Q: The target is a CheW-like domain-containing protein from Cyanophyceae.

Target sequence: MIMTIYSHHRSRRLANKNKENTRQIVTFLLGKEWFALPIDAIQKVVQLGKIYGDPQQKGISLTHYQGQELLVIDVARRIFGTEVLLSHKDTEQTRFLLIIHNKNNEIVGLPIDSPPSILRIPESALIPLPDIYLTQGNIDCISSTLIQVNEQQSFFLLDVSQLMSVKGDHLSVTH

Starting minibinder: QKFSFRLSKDGGFRFEGMTPEEALEELMRLLREAKRRGDKKRVREVIRALMRVFIEEVRRERRQ

The predicted pose of the binder on its target:
């Protein structure tokens, strides 16, 4: 019997198995590598619209979202250097924007290179990276955790606080 | 434990006789150097190698 899992806090619907010790993640590509964010970090997914305001190509730009300006952080540029995913219009890749938020209710947009997917994973799939990664300096925006669901399915977990900690001049955008 | 690691696509990285820790150290050094030089292609190559070393190290640990 297939059980439909609904928000049990509101619907009183009981998930009758496989709920304990799991997490939901959102998975996507940046370039050719698979990444993830916790589902709780994502407010919404939209199709990437027009972006502007980054004449120096620093990887921090603006877009319109719900009648206001939203910071767009080119996370692929921060991880991979100067490869700008937002300029790959002539590839067949569809561009989406993740609207992510932090504990301070600040939001930013993260452009990604694939439609996102939601996976529920066991907590045992969350695996710490080796200590040498931490001691030698981590890759910007990548947390110290790898998600390995099986031998063929791995995701690098992005670090929300690093994503939202920009070096640019746009941190004070307020409306 | 030591292993050989090679990026088959470019053949650009060889870590024969290195521990995973030694390979990661070398790759992190190369990443910082490539970023300092502004060598965009090299940065991407090194990051992909780092990701593959991380994945292989995790797989090795789970097999033991």
């Amino acid at each position: 019997m297939i059980m439909t899992i609904y928000s049990h806090h509101r619907s009183r619907r009981l998930a009758n198995k496989n709920k304990e010790n799991t997490r939901q993640i959102v998975t996507f590509l940046l370039g050719k590598e698979w990444f993830a964010l916790p589902i709780d970090a994502i407010q919404k997914v939209v199709q990437l619209g027009k972006i502007y305001g980054d004449p120096q190509q620093k990887g921090i730009s603006l877009t319109h979202y719900q009648g206001q300006e939203l910071l767009v952080i080119d996370v692929a540029r921060r991880i991979f250097g100067t490869e700008v995913l937002l300029s790959h219009k002539d590839t067949e890749q569809t561009r989406f924007l993740l609207i992510i938020h932090n504990k301070n209710n600040e939001i930013v947009g993260l452009p990604i290179d694939s439609p996102p997917s939601i996976l529920r994973i066991p907590e045992s799939a969350l695996i710490p990276l080796p200590d040498i990664y931490l001691t030698q300096g981590n890759i910007d925006c990548i947390s110290s955790t790898l998600i390995q669901v099986n031998e063929q399915q791995s995701f690098f977990l992005l670090d929300v606080s690093q994503l939202m900690s920009v070096k640019g001049d746009h941190l004070s955008v307020t409306h | 434990q030591k292993f050989s690691f090679r990026l088959s696509k470019d053949g650009g990285f060889r870590f024969e006789g290195m521990t995973p820790e030694e390979a990661l150290e070398e790759l992190m050094r190369l990443l910082r150097e490539a970023k300092r030089r502004g060598d965009k292609k090299r940065v991407r190559e090194v990051i992909r190698a780092l990701m593959r070393v991380f994945i292989e190290e995790v797989r090795r640990e789970r097999r033991q």

A: All structures and changes in binding here are computed, not measured.

Q: Is the variant with K40Y, L50M and F54Q, all in the binder's second helix, worse at binding than the start?

A: The start has no reliable pose, so its contacts are unknown. Yes, the variant is predicted to be worse. It cannot be placed either, so contacts offer no explanation.

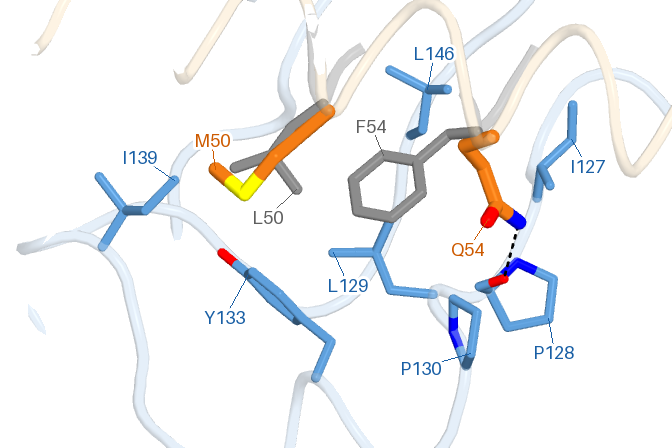
F54Q and L50M near target Leu129, Pro130 and Ile139, with the old binder overlaid on the new pose, old side chains gray, new ones orange and target residues blue. Each close-up shows one of several predicted models, with close polar atoms joined by dashes; the text counts only contacts that most of the models share.

Q: How would you tag E25D in the first helix with F54E in the second: better, worse or tie?

A: Worse, by prediction, and still without a dependable pose. Both variants replacing binder Phe54 with a polar residue lose ground, hinting that its ring is useful.

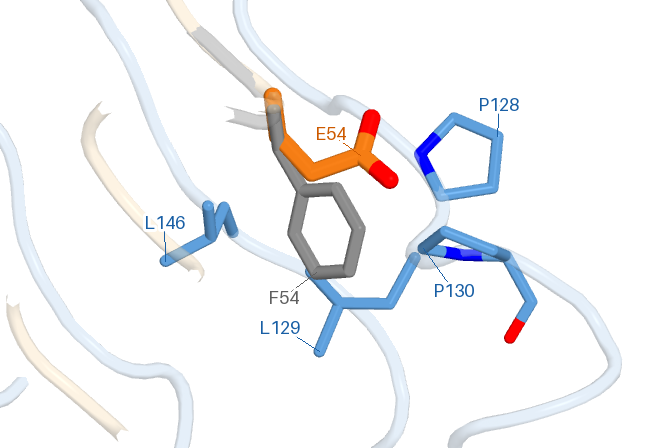
F54E near target Leu129, Pro130 and Leu146, with the old binder overlaid on the new pose.

Q: In which direction do I47H and R59N, in the second helix, push binding?

A: Nowhere; predicted binding stays about level, and the binder's placement remains uncertain.

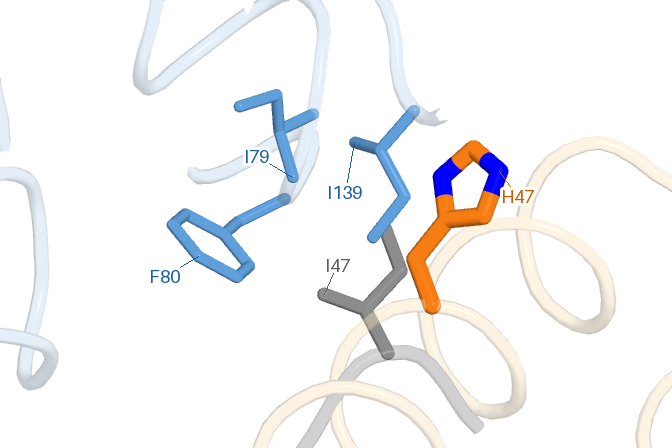
I47H beside target Ile79, Phe80 and Ile139.

Q: Does the second-helix pair K40E and V58I lose or gain affinity?

A: Neither, as modelled. A pose does emerge, with binder Ile58 against target Leu146 and Gln148 and binder Glu40 making no lasting contact, but the start remains the current lead.

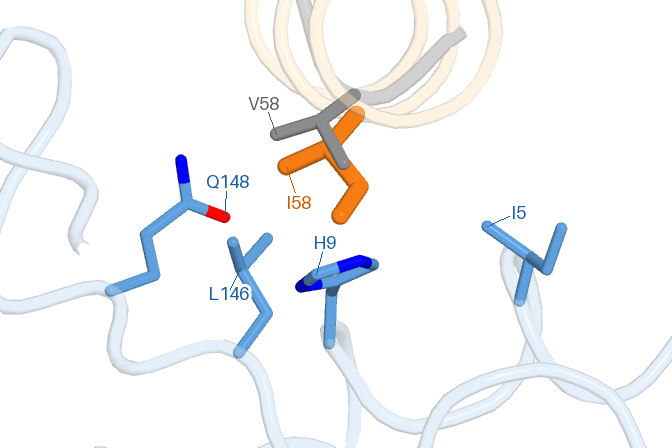
V58I near target Leu146 and Gln148, with the old binder overlaid on the new pose.

Q: Is K9R in a loop, with R62D in the second helix, an upgrade?

A: No, more of a predicted sidegrade, with no trustworthy pose to interpret.

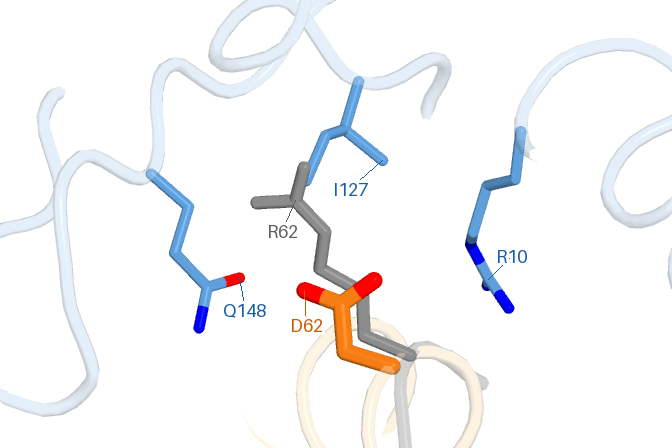
R62D near target Arg10, Ile127 and Gln148, with the old binder overlaid on the new pose.

Q: What happens to binding with I47D, L50E and R59T in the second helix?

A: It is expected to go down. The pose is unresolved, though trading two hydrophobic side chains for carboxylates could make this helix costlier to bury.

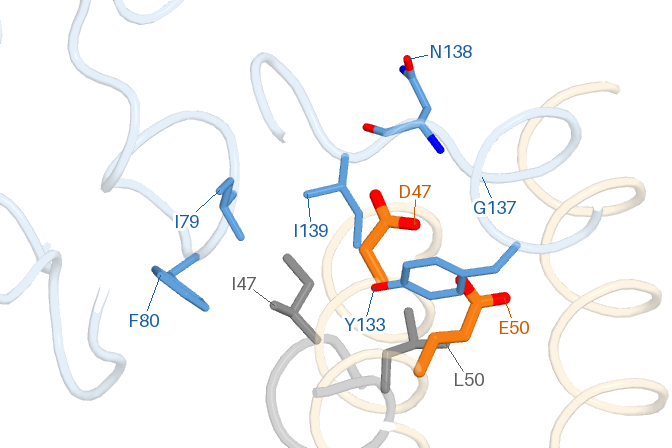
I47D and L50E near target Ile79, Phe80 and Ile139.

Q: Is the variant with E25Q and K40T, one in each helix, worse than the current lead?

A: No, they are predicted to be comparable, and neither settles convincingly on the target.

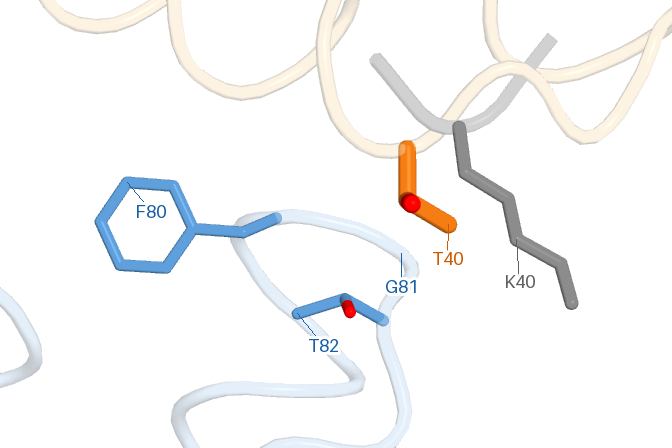
K40T near target Phe80, Gly81 and Thr82.

Q: Better, worse or tie for I47T with E57L, both in the second helix?

A: Far better, by prediction, and this becomes the current lead. In a now well-defined pose, binder Thr47 hydrogen-bonds to the backbone of target Ile79 and rests against Ile79, Phe80 and Ile139. Binder Leu57 grazes target Pro130. Threonine plausibly suits this spot by offering a hydroxyl to the backbone and a methyl to its hydrophobic neighbours, but neither mutation can be credited alone.

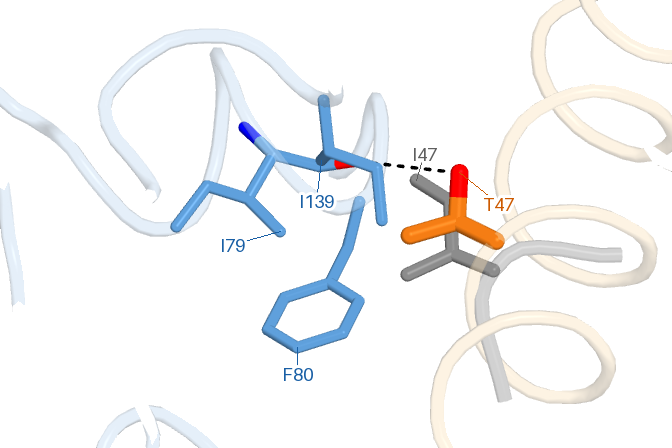
I47T beside target Ile79, Phe80 and Ile139.

Q: In that pose, second-helix Lys40 lies near the like-charged target Arg77, and binder Lys63's predecessor, arginine, forms a salt bridge with target Glu151. Which way do K40R and R63K push binding?

A: Neither way, as computed. Binder Arg40 adds contact with target Gly81 but stays near Arg77, while binder Lys63 only brushes target Glu151. The added contact and lost bridge may offset each other.

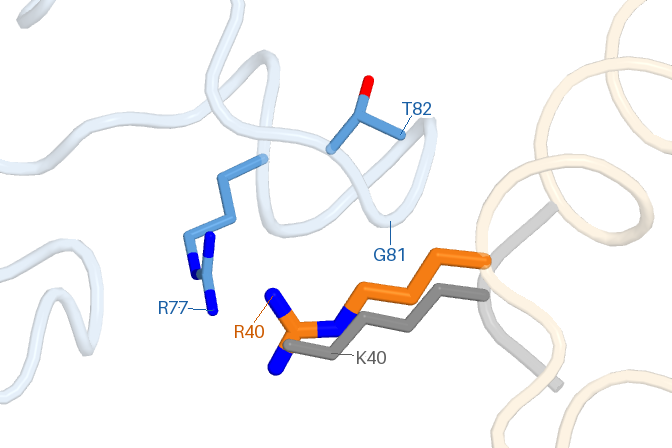
K40R near target Arg77, Gly81 and Thr82.

Q: Do K35I, R44E and L50F lose or gain affinity?

A: Beforehand, first-helix Lys35 skims target Asn138, binder Arg44 leans on target Phe80 and Thr82, and binder Leu50 meets target Ile139. The variant loses a great deal of predicted affinity, along with its defined pose. Charge reversal at 44 or crowding at 50 could be responsible, but the mutations cannot be separated.

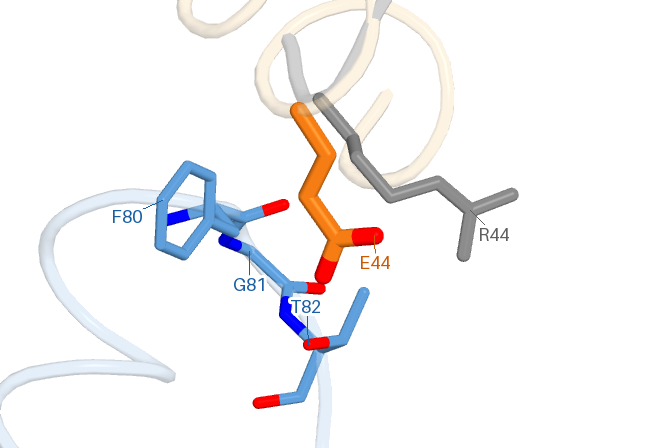
R44E near target Phe80, Gly81 and Thr82, with the variant overlaid on the earlier pose.

Q: Is M28S with T47I an upgrade?

A: First-helix Met28 lies against target Gln136 and Gly137, and binder Thr47 holds the bond to target Ile79. No, this is a large predicted downgrade, with no reliable pose. Isoleucine lacks the bonding hydroxyl, which fits a role for threonine, although shortening residue 28 may also hurt.

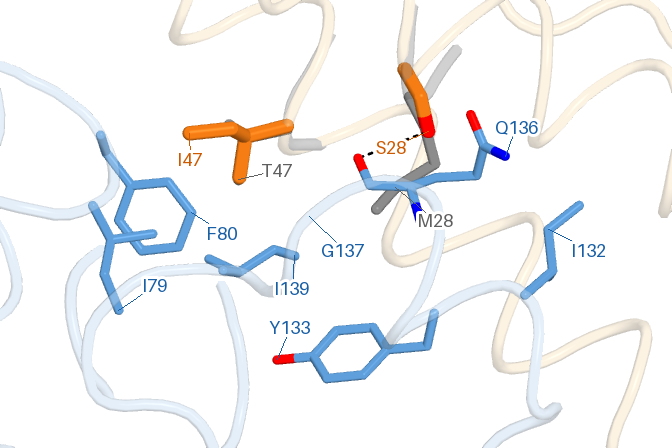
M28S and T47I near target Ile79, Phe80, Gln136 and Gly137.

Q: What happens with E25F and T47W?

A: Binder Glu25 touches target Ile132, and Thr47 sits as before. Predicted binding goes down. Binder Phe25 reaches target Ile132 and Gln136, while binder Trp47 spreads across target Phe35, Ile79, Phe80, Ile139, Ile142 and Phe156 without the backbone bond.

The pose shifts. Binder Met28 trades target Gly137 for Asn138, and binder Lys35 bonds to the backbone of target Arg78, but binder Leu24 and Arg44 leave target Ile132 and Phe80, respectively. The added bulk seems to displace a better fit.

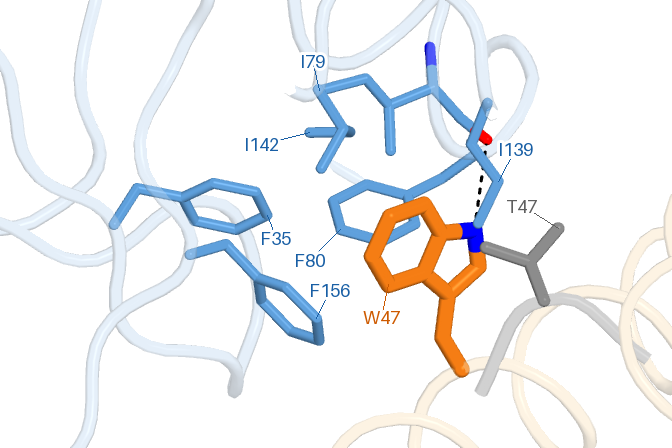
T47W among target Phe35, Ile79, Phe80, Ile139, Ile142 and Phe156.

Q: Is the second-helix variant with M51L and R62L worse than the current lead?

A: Binder Met51 contacts target Glu33, Phe35, Phe80 and Phe156; binder Arg62 touches target Ile127 and bonds to the Gln148 backbone. No, the variant is predicted to be better, and both mutations are kept.

Binder Leu51 exchanges target Phe35 for Ile139, binder Leu62 rests on target Ile127 and Gln148 without the bond, and binder Arg59 gains a hydrogen bond to target Ser154. Leucine favors helices and may fit these largely hydrophobic patches better, though each mutation's share is unknown.

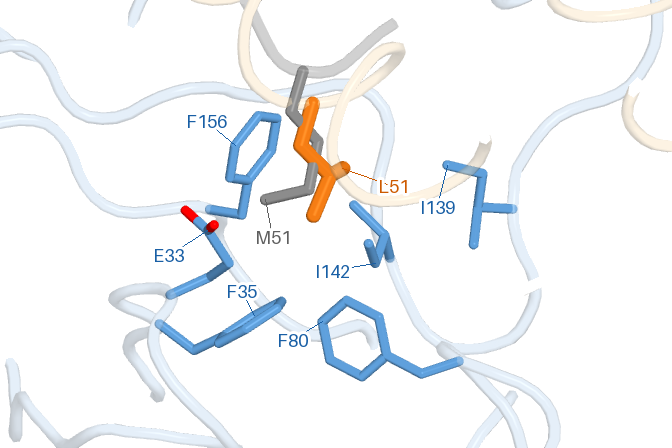
M51L among target Glu33, Phe35, Phe80, Ile139 and Phe156.

Q: Which tag fits M28K with R59Q: better, worse or tie?

A: Binder Met28 now rests on target Gln136, while binder Arg59 touches target Gln148 and bonds to Ser154 and the Glu151 backbone. Better is the prediction, and this becomes the current lead.

Binder Lys28 hydrogen-bonds to the target Gln136 backbone, binder Gln59 keeps just the bond to target Glu151, and binder Glu21 gains contact with target Ile132. Lysine supplies a donor that methionine lacks, which may contribute.

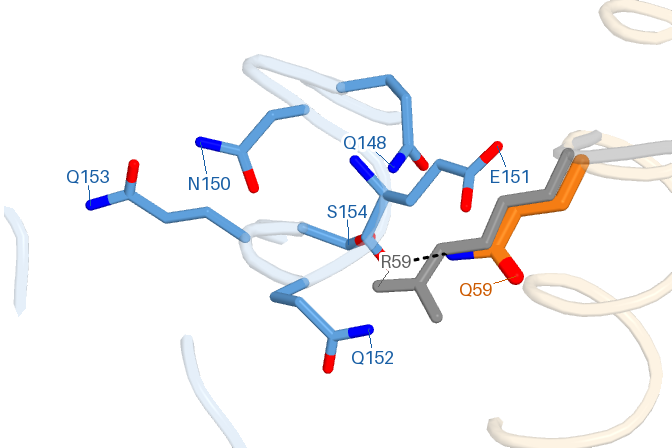
R59Q near target Gln148, Glu151 and Ser154.

Q: In which direction do E25R and L50I move binding?

A: Binder Glu25 and Leu50 only skim target Gln136 and Ile139, respectively. Predicted binding stays put, so neither mutation is kept. Both replacements remain marginal contacts, with binder Ile50 also brushing target Gly137, which may explain the tie. Binder Phe54 gains contact with target Leu129 to no evident benefit.

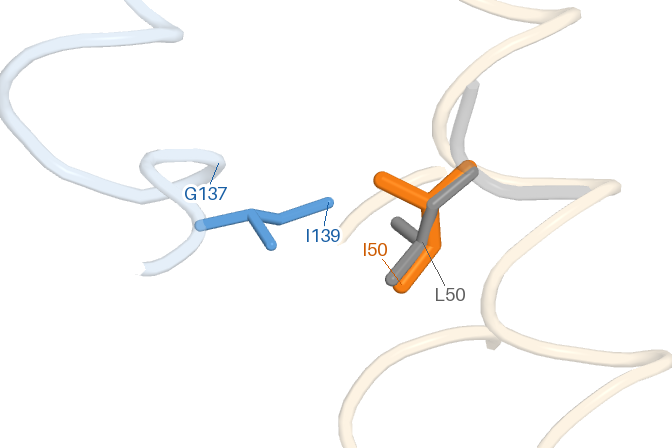
L50I beside target Gly137 and Ile139.

Q: Is affinity lost or gained with S4N in the first strand, P20A in the first helix and V53L in the second?

A: None of the old residues touches the target consistently. The variant gains a great deal of predicted affinity, and all three mutations are carried forward.

Only binder Ala20 reaches the target, grazing Ile132, so direct contacts explain little. Elsewhere, binder Leu50 settles against target Ile139, and binder Phe54 against target Pro130. Alanine and leucine generally favor helices more than proline and valine do, so the effect may be indirect.

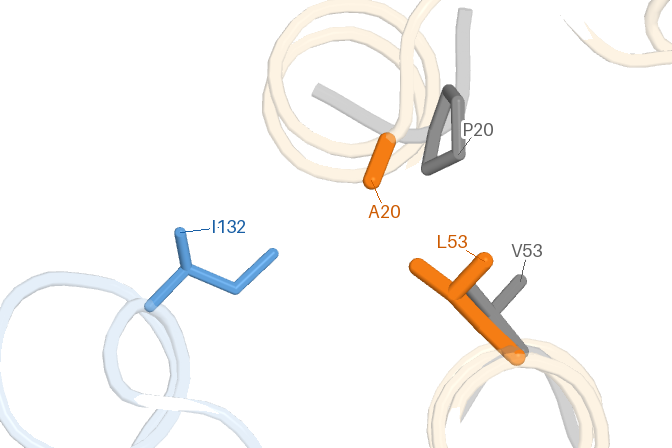
P20A and V53L with target Ile132, the old binder overlaid on the new pose.

Q: What happens to binding with A20W and E25S in the first helix?

A: Binder Ala20 and Glu25 lightly touch target Ile132 and Gln136, respectively. Binding is expected to fall sharply. Binder Trp20 presses on target Ile132 and binder Lys28 on target Gln136, but binder Ser25 makes no stable contact. Binder Leu24, Arg44 and Phe54 lose target Gly137, Thr82 and Pro130, respectively. The large ring may disturb the wider fit, though the serine could contribute.

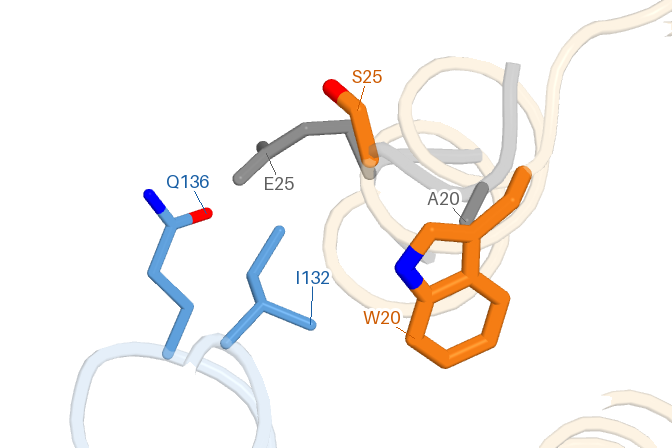
A20W and E25S near target Ile132 and Gln136.

Q: Which design is best overall?

A: The one carrying S4N, P20A, M28K, I47T, M51L, V53L, E57L, R59Q and R62L. It is predicted to bind far better than the start, with a confidently modelled interface.

Final sequence: QKFNFRLSKDGGFRFEGMTAEEALEELKRLLREAKRRGDKKRVREVTRALLRLFIELVQRELRQ

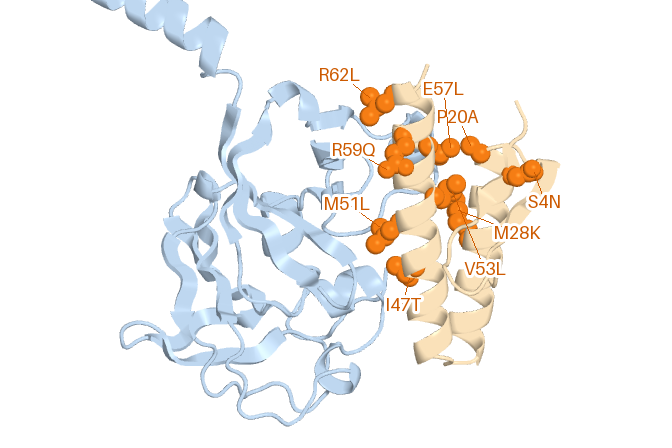
The final complex, with the target pale blue, the binder pale orange and side chains that differ from the start as orange spheres.

Q: What does this target want from a binder?

A: The predictions favor a hydrophobic face on the second helix. Binder Leu50 and Leu51 cover target Ile139, with Leu51 also reaching Phe80 and Phe156. Binder Phe54 meets target Pro130, Ile132, Tyr133 and Phe156, and binder Ile55, Leu57, Val58 and Leu62 extend that face over target Ile127, Leu129, Pro130 and Leu146. From the first helix, Glu21 and Leu24 lie against target Ile132.

They also favor polar partners around that core: binder Lys28 and Gln59 bond to the backbones of target Gln136 and Glu151, and binder Arg48 and Arg52 form salt bridges with target Glu33. At binder position 47 they favor a small threonine against target Ile79 and Phe80, although its earlier hydrogen bond is not evident in the final model.

They disfavor variants with tryptophan at binder position 20 or 47, acidic residues at 44, 47 or 50, phenylalanine at 50, or polar replacements for Phe54. Because the mutations came in groups, each of these preferences is an inference.